A tyrosine flanked by glutamates and hydrophobic side chains marks the binding site on our target, a YwqK family antitoxin from Mucilaginibacter.

Target sequence: MGLIVTYDDVQQRGTDSGGGIIYYYKGFPLTGMIRETVDGIVVGESEFTDGHIGGVQRLFYSSGQIEEEYTIWFNKLEGTFTEWDKNGNVTSQTYWKNGVQIG

Starting nanobody: QVQLQESGGGLVQPGGSLRLSCAASGFTSRRSVMSWVRQAPGEGREWVSSIRQITGRTFYAKSVKGRFTIARDNVKNTLYLLMDSLKSDDTAVYYCAKGRGGLPNLSSSWGQGTQVTVSS

Co-folded model of the target and the binder:
Amino acid sequence: MGLIVTYDDVQQRGTDSGGGIIYYYKGFPLTGMIRETVDGIVVGESEFTDGHIGGVQRLFYSSGQIEEEYTIWFNKLEGTFTEWDKNGNVTSQTYWKNGVQIG
Amino acid sequence: QVQLQESGGGLVQPGGSLRLSCAASGFTSRRSVMSWVRQAPGEGREWVSSIRQITGRTFYAKSVKGRFTIARDNVKNTLYLLMDSLKSDDTAVYYCAKGRGGLPNLSSSWGQGTQVTVSS
């Protein structure tokens, strides 16, 4: 895990073919994590690679408990998509390949 | 399950204004991204604007920034695109879409579209 920034730290530089916004940080395509907060509480994390959404994506409840975790490559779900309830119990786990659910 | 219904399109003269609506049923996740995307005849799809539901942060394509405004009404569960200073290049079918992750994933959900035509 490397660079962590916010949406205020990055510059929008067009969109990719999947409709995702391409982000730059200090003049270079972003490779790193954009972290979102609400009232100082982390509610989301989105990994970017070479300016494109790509890697792990996370959402959190206001308690800090993870709510969702999944991976996107080329604007498609890849691997495990896990959801939790507020008590930390897994409520859904699905498996994806190239944007298609396979389990 | 998400159902999206766009409306508000029409014929307008250059310099005119329109308000598009996207009624959403069967969902509202404050963690979703909602987007407007447009497609002119014979062209590829062009992203127009997005709003992140959980933070309310808005994003615009350079071609529309300063002229278009994305907004939502959480009571009516409705997404709007307020379009001012319309140009002939804005002629397209406009779609709303639900995405996830950092910004819109156009493969997640898709409305049927509403036609906007800007001509003198």

Every structure and outcome here is computed, not measured. Numbering runs sequentially along each chain rather than by an antibody scheme. Each step makes substitutions in the template, the best nanobody so far.

Q: Does the p.Thr55Ser variant still hold onto the target as well as before?

A: Yes, and it is predicted to hold even better. In CDR2, threonine rests against target Glu36; serine keeps that contact and adds a hydrogen bond. Shedding the methyl group may let the hydroxyl face the carboxylate. Ser55 enters the template.

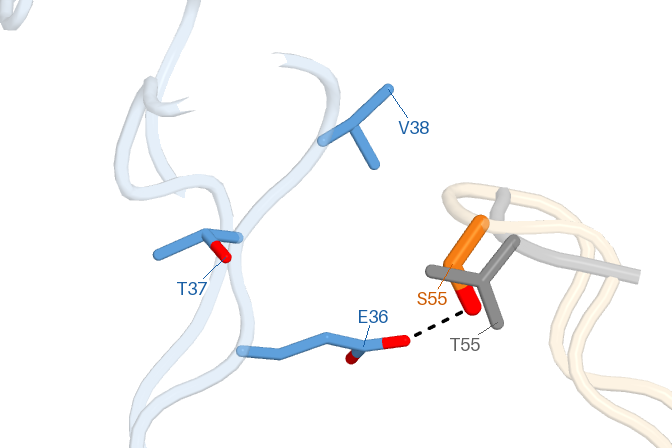
Close-up of p.Thr55Ser, with the old side chain gray, the new one orange, and target Glu36, Thr37 and Val38 blue. The close-ups each come from a single predicted structure, whose polar contacts are dashed; some don't hold up in repeat predictions, and the text doesn't count them.

Q: What happens to binding if we go with p.Arg31Lys?

A: Predicted binding improves. In CDR1, arginine touches target Leu59 and forms a salt bridge with Glu68. Lysine keeps both and also bridges to target Glu67 and Glu83, so its compact charged tip may suit this acidic cluster better. Lys31 stays.

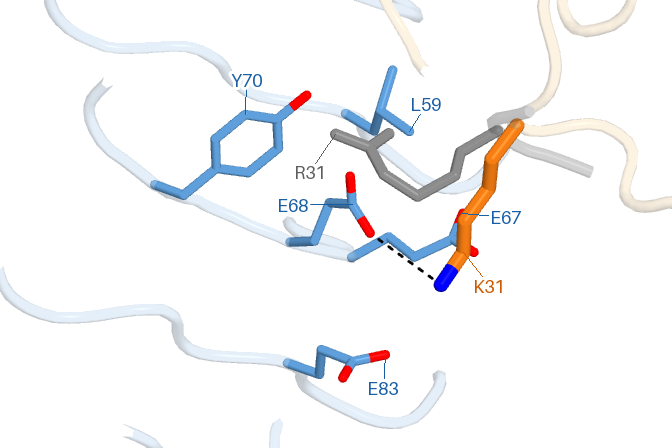
Shown is p.Arg31Lys with target Leu59, Glu67, Glu68 and Glu83.

Q: Would p.Arg30His, p.Ser55Thr and p.Arg100Gly together hurt how this binder sticks to the target?

A: Yes, they are predicted to hurt badly, and the template stands. The variant cannot be placed reliably, so its contacts are unknown. In the template, Arg30 (CDR1) pairs with target Glu67, Ser55 with Glu36, and Arg100 (CDR3) with Glu68. Losing partners for these acids is a plausible cause, though no single substitution can be blamed.

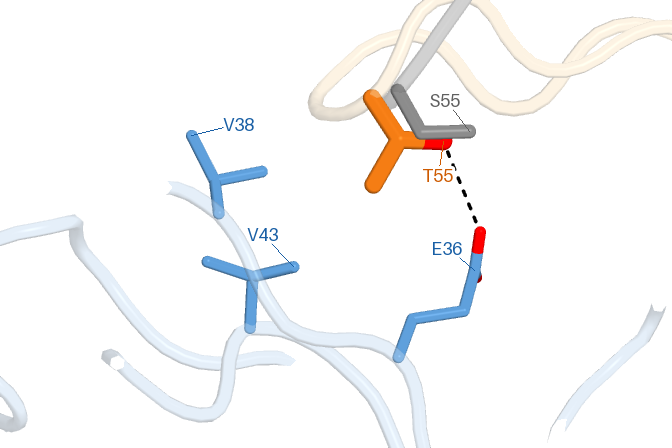
Shown is p.Ser55Thr with target Glu36, Val38 and Val43.

Q: Does the p.Phe59Arg variant hold on as well as the template?

A: No, its predicted hold is far weaker, so Phe59 stays. This CDR2 ring lies against target Tyr7, Gln12 and Ile21. No trustworthy arrangement emerges for arginine, whose charge probably suits this largely hydrophobic patch poorly.

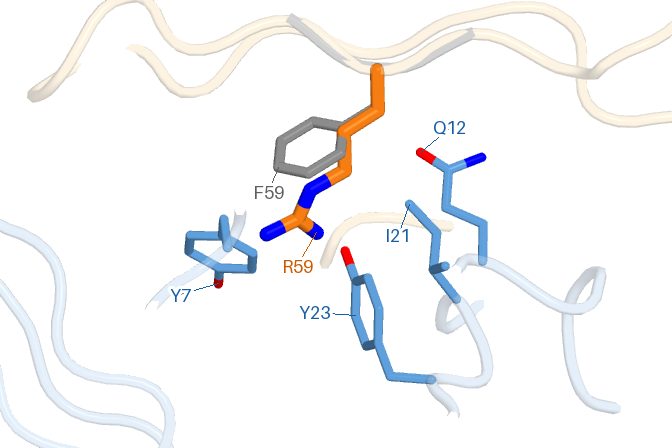
The p.Phe59Arg variant is laid onto the earlier pose, beside target Tyr7, Gln12, Ile21 and Tyr23.

Q: What happens to binding with p.Gly101Ile?

A: It improves in the model, and Ile101 is kept. This CDR3 glycine only grazes target Ile53 and Tyr70. Isoleucine hydrogen-bonds to Tyr70 through its backbone, and binder Arg100 gains a bond there too, although Lys31 and Arg52 lose some contact. A less flexible backbone may steady the loop.

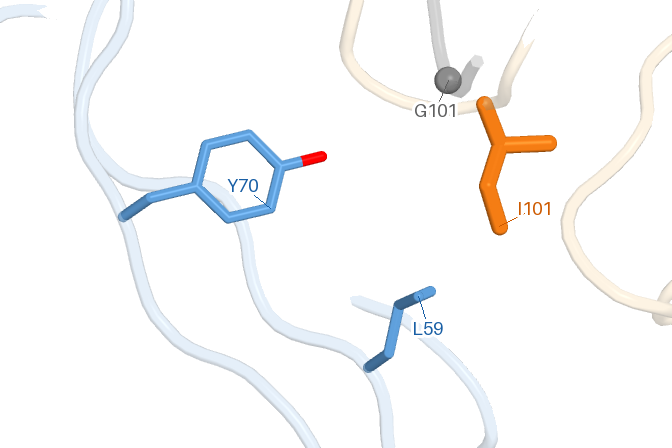
Shown is p.Gly101Ile with target Leu59 and Tyr70.

Q: Would p.Met34Leu, p.Gly102Thr and p.Asn105Ala hurt binding?

A: Yes, the set is predicted to hurt and is dropped. Position 34 in CDR1 makes no lasting contact either way. In CDR3, faint contacts become firmer: Thr102 meets target Ile53 and Gln57 and hydrogen-bonds to Tyr70, while Ala105 meets target Gly19. Binder Leu103 leaves target Leu77, but the contacts do not clearly explain the decline.

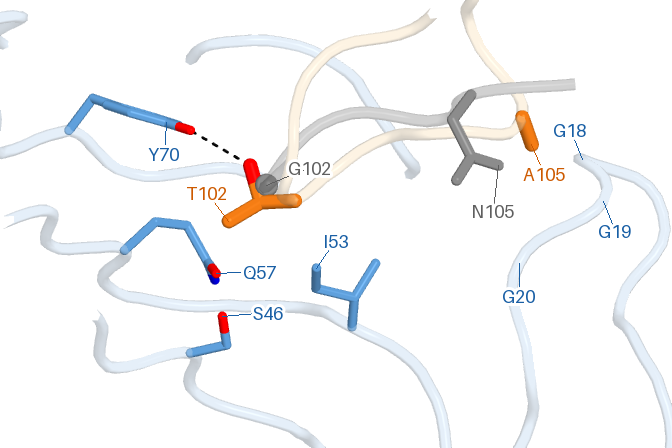
Shown are p.Gly102Thr and p.Asn105Ala with target Gly19, Ile53, Gln57 and Tyr70.

Q: With p.Gly102Thr alone, does the binder hold on as well as before?

A: No, it is expected to hold less well, so the template is unchanged. Threonine hydrogen-bonds to target Tyr70, which glycine only brushes, but binder Arg100 loses its own bond there. In this loop, that may be a poor trade.

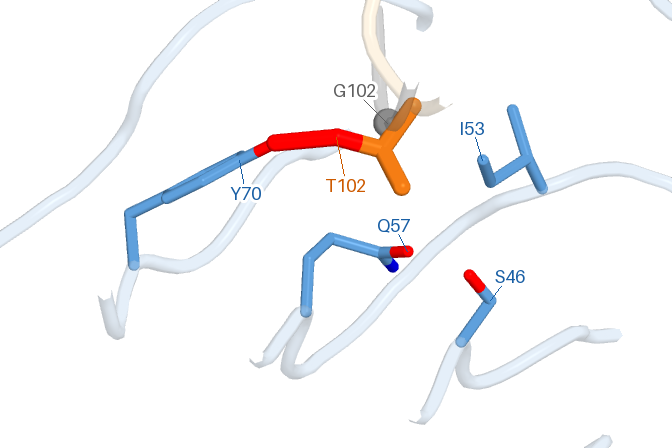
Shown is p.Gly102Thr with target Ile53, Gln57 and Tyr70.

Q: What happens if we go with p.Ile101Thr, p.Gly102Thr and p.Ser107Ala?

A: Predicted binding improves, and all three CDR3 substitutions join the template. Position 101 trades its backbone bond to target Tyr70 for contact with Ile53, Thr102 now leans on target Ile21, and position 107 still makes no steady contact. Binder Lys31 swaps its bridge to target Glu67 for one to Glu83. No substitution earns the credit alone, but Thr102's effect seems to depend on its neighbours.

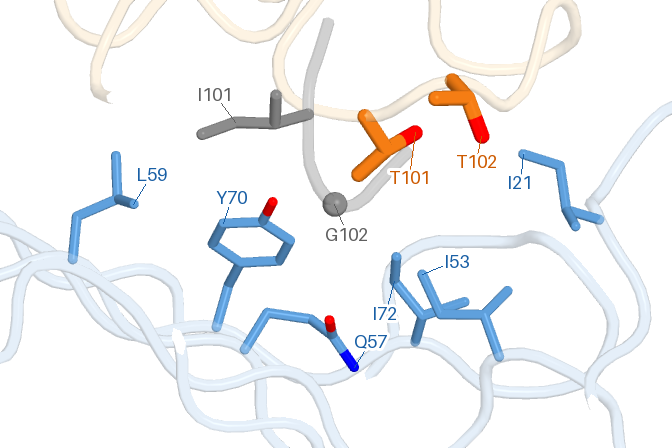
Shown are p.Ile101Thr and p.Gly102Thr with target Ile21, Ile53 and Tyr70.

Q: Would p.Gln53Leu hurt how the binder sticks?

A: No, the prediction shows no real effect. Neither side chain at this CDR2 position steadily engages the target, which probably explains the indifference. The template keeps Gln53.

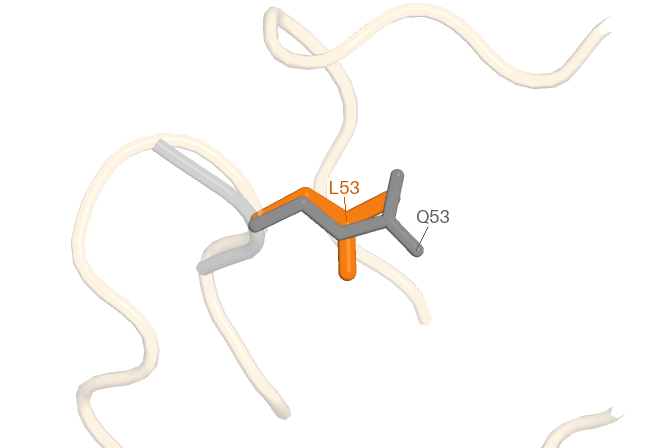
Shown is p.Gln53Leu, with no target residue near enough to draw.

Q: Does the p.Phe59Tyr variant still hold on as well?

A: No, it is predicted to hold far less well, and Phe59 remains. Both rings sit against target Tyr7 and Ile21, but with tyrosine, binder Arg52 loses packing against target Tyr7 and Glu36, and binder Ile54 leaves target Leu59. Accommodating the hydroxyl may shift CDR2.

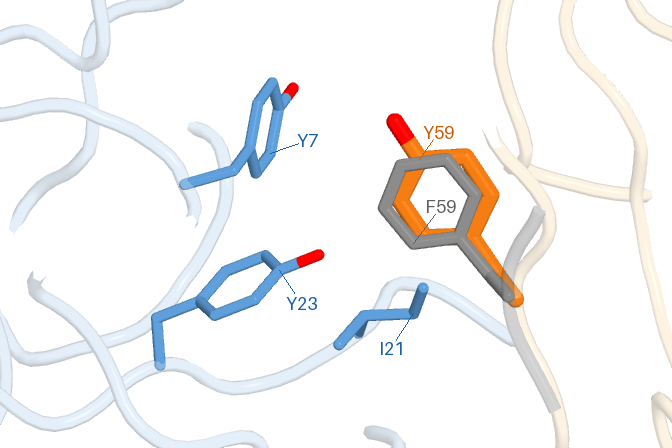
Shown is p.Phe59Tyr with target Tyr7, Ile21 and Tyr23.

Q: What happens to binding with p.Asn105Ala alone?

A: It is predicted to improve, and Ala105 is carried forward. Asparagine only skims target Gly18 and Asn75; alanine settles against Gly18 with a hydrogen bond between the backbones. A small side chain probably lets the chains approach.

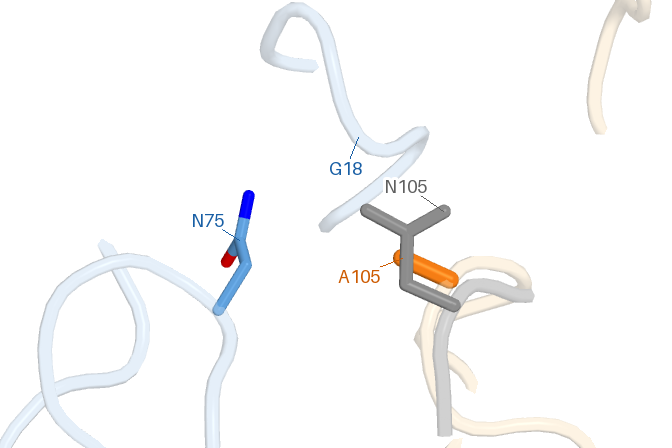
Shown is p.Asn105Ala with target Gly18 and Asn75.

Q: Would p.Lys31Arg, p.Thr101Asn and p.Ala105Pro hurt binding?

A: Yes, a large loss is predicted, and none is kept. Arg31 still bridges the target's acidic cluster, while Asn101 exchanges packing against target Ile53 and Tyr70 for a hydrogen bond to Tyr70. Pro105, which has no amide hydrogen, loses the backbone bond to target Gly18. That may matter, but this step does not isolate it.

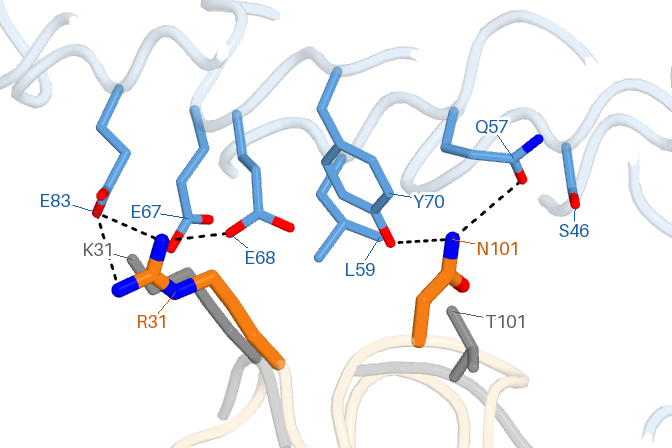
Shown are p.Lys31Arg and p.Thr101Asn with target Glu67, Glu68, Tyr70 and Glu83.

Q: Does the p.Lys31Asn variant hold on as well as before?

A: No, its computed hold is weaker, so Lys31 stays. Asparagine still touches target Leu59, but a hydrogen bond to Glu68 replaces the salt bridges to Glu68 and Glu83. Binder Arg100 also loses its Glu83 bridge. The cluster appears to prefer a long, positive partner.

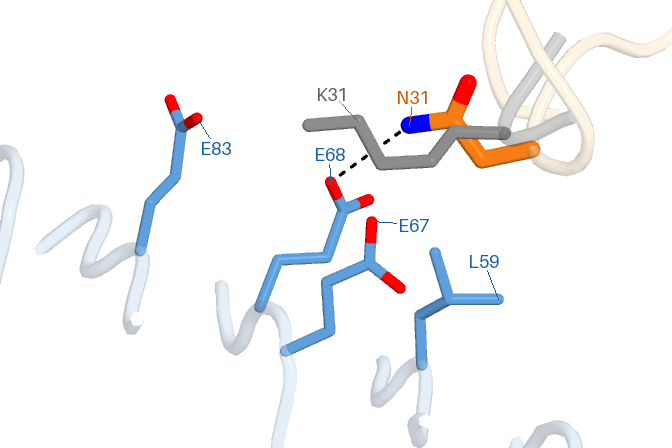
Shown is p.Lys31Asn with target Leu59, Glu67, Glu68 and Glu83.

Q: What happens if we go with p.Arg100Tyr?

A: Predicted binding gets weaker, and Arg100 is retained. Tyrosine preserves the packing against target Tyr70 and Phe81 but cannot form arginine's salt bridges to Glu68 and Glu83. Charge seems to matter here alongside shape.

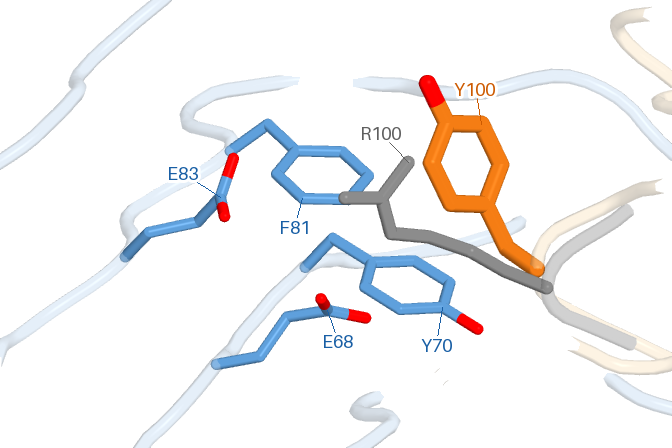
Shown is p.Arg100Tyr with target Glu68, Tyr70, Phe81 and Glu83.

Q: Would p.Ile54Trp, p.Thr102Tyr and p.Ala105Ser hurt how the binder sticks?

A: Yes, they are predicted to hurt greatly, and the template stands. Trp54 in CDR2 keeps contact with target Val43 and Leu59 and hydrogen-bonds to Glu36, against which binder Arg52 and Ser55 stop packing. Tyr102 touches target Gly20 as well as Ile21, and Ser105 bonds to the backbone of target Asn75 instead of Gly18. Crowding or the lost Gly18 bond could outweigh the new contacts.

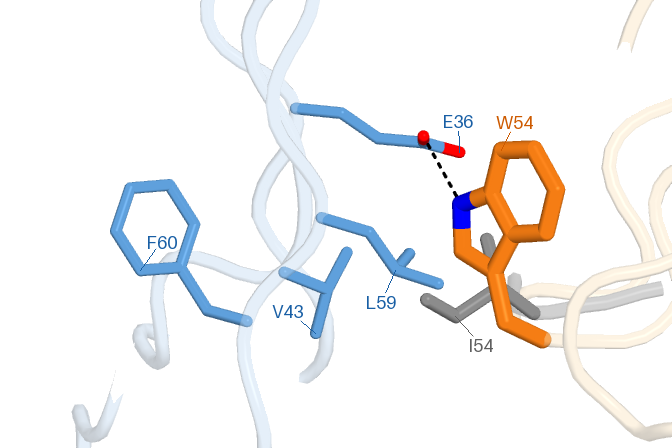
Shown is p.Ile54Trp with target Glu36, Val43 and Leu59.

Q: Does the p.Arg52Ser variant still hold on as well?

A: No, it holds less well in the model, so Arg52 stays. This CDR2 arginine lies against target Glu36 and forms a salt bridge with it. Serine makes no stable contact, probably being too short and lacking the charge.

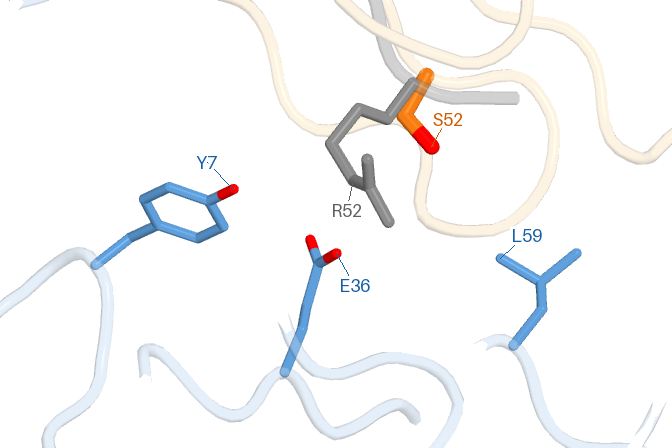
Shown is p.Arg52Ser with target Tyr7, Glu36 and Leu59.

Q: What happens to binding with p.Ser55Met?

A: It is predicted to get much weaker, and Ser55 remains. Methionine touches target Glu36 and Val38 but gives up serine's hydrogen bond, and binder Arg52 loses its packing against Glu36. As with threonine, extra bulk seems unwelcome beside this acid.

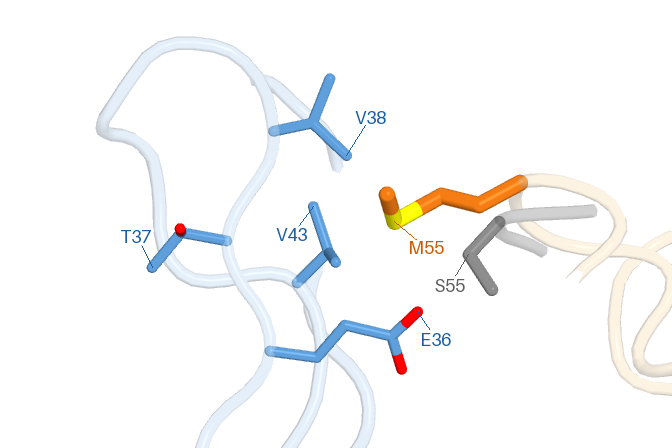
Shown is p.Ser55Met with target Glu36, Val38 and Val43.

The best design overall is the template left by the lone p.Asn105Ala step, and it is predicted to bind far better than the start, with a confidently modelled interface. It carries p.Arg31Lys, p.Thr55Ser, p.Gly101Thr, p.Gly102Thr, p.Asn105Ala and p.Ser107Ala.

Final sequence: QVQLQESGGGLVQPGGSLRLSCAASGFTSRKSVMSWVRQAPGEGREWVSSIRQISGRTFYAKSVKGRFTIARDNVKNTLYLLMDSLKSDDTAVYYCAKGRTTLPALASSWGQGTQVTVSS

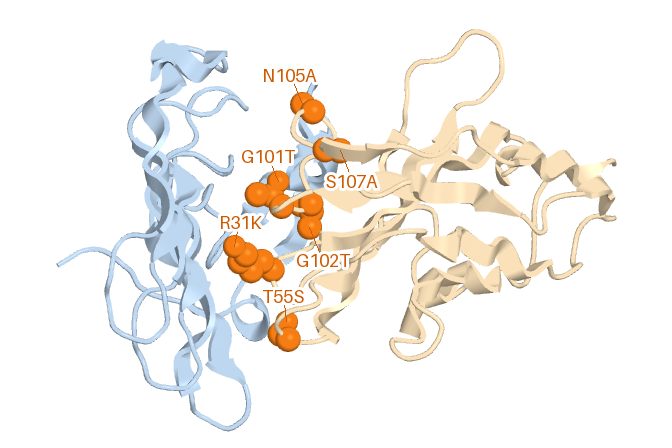
The final complex shows the target pale blue, the binder pale orange, and side chains that differ from the start as orange spheres.

The predictions favor a binder that answers the target's acids. That means positive Lys31 and Arg100 at target Glu68 and Glu83, and Arg52 with the small hydroxyl of Ser55 at target Glu36. They also favor the plain aromatic ring of Phe59 against target Tyr7 and Ile21. Binder Arg30, Trp47, Ile54, Arg57 and Tyr60 add contacts, though none is tested alone.

In CDR3, the predictions favor a small Ala105 that meets target Gly18 backbone to backbone. Thr101 and Thr102, against target Ile53 and Ile21 respectively, are supported only as a set with Ala107. The changes to avoid are neutral replacements at binder positions 31, 52 and 100, bulk at 55, and a charge or hydroxyl at 59.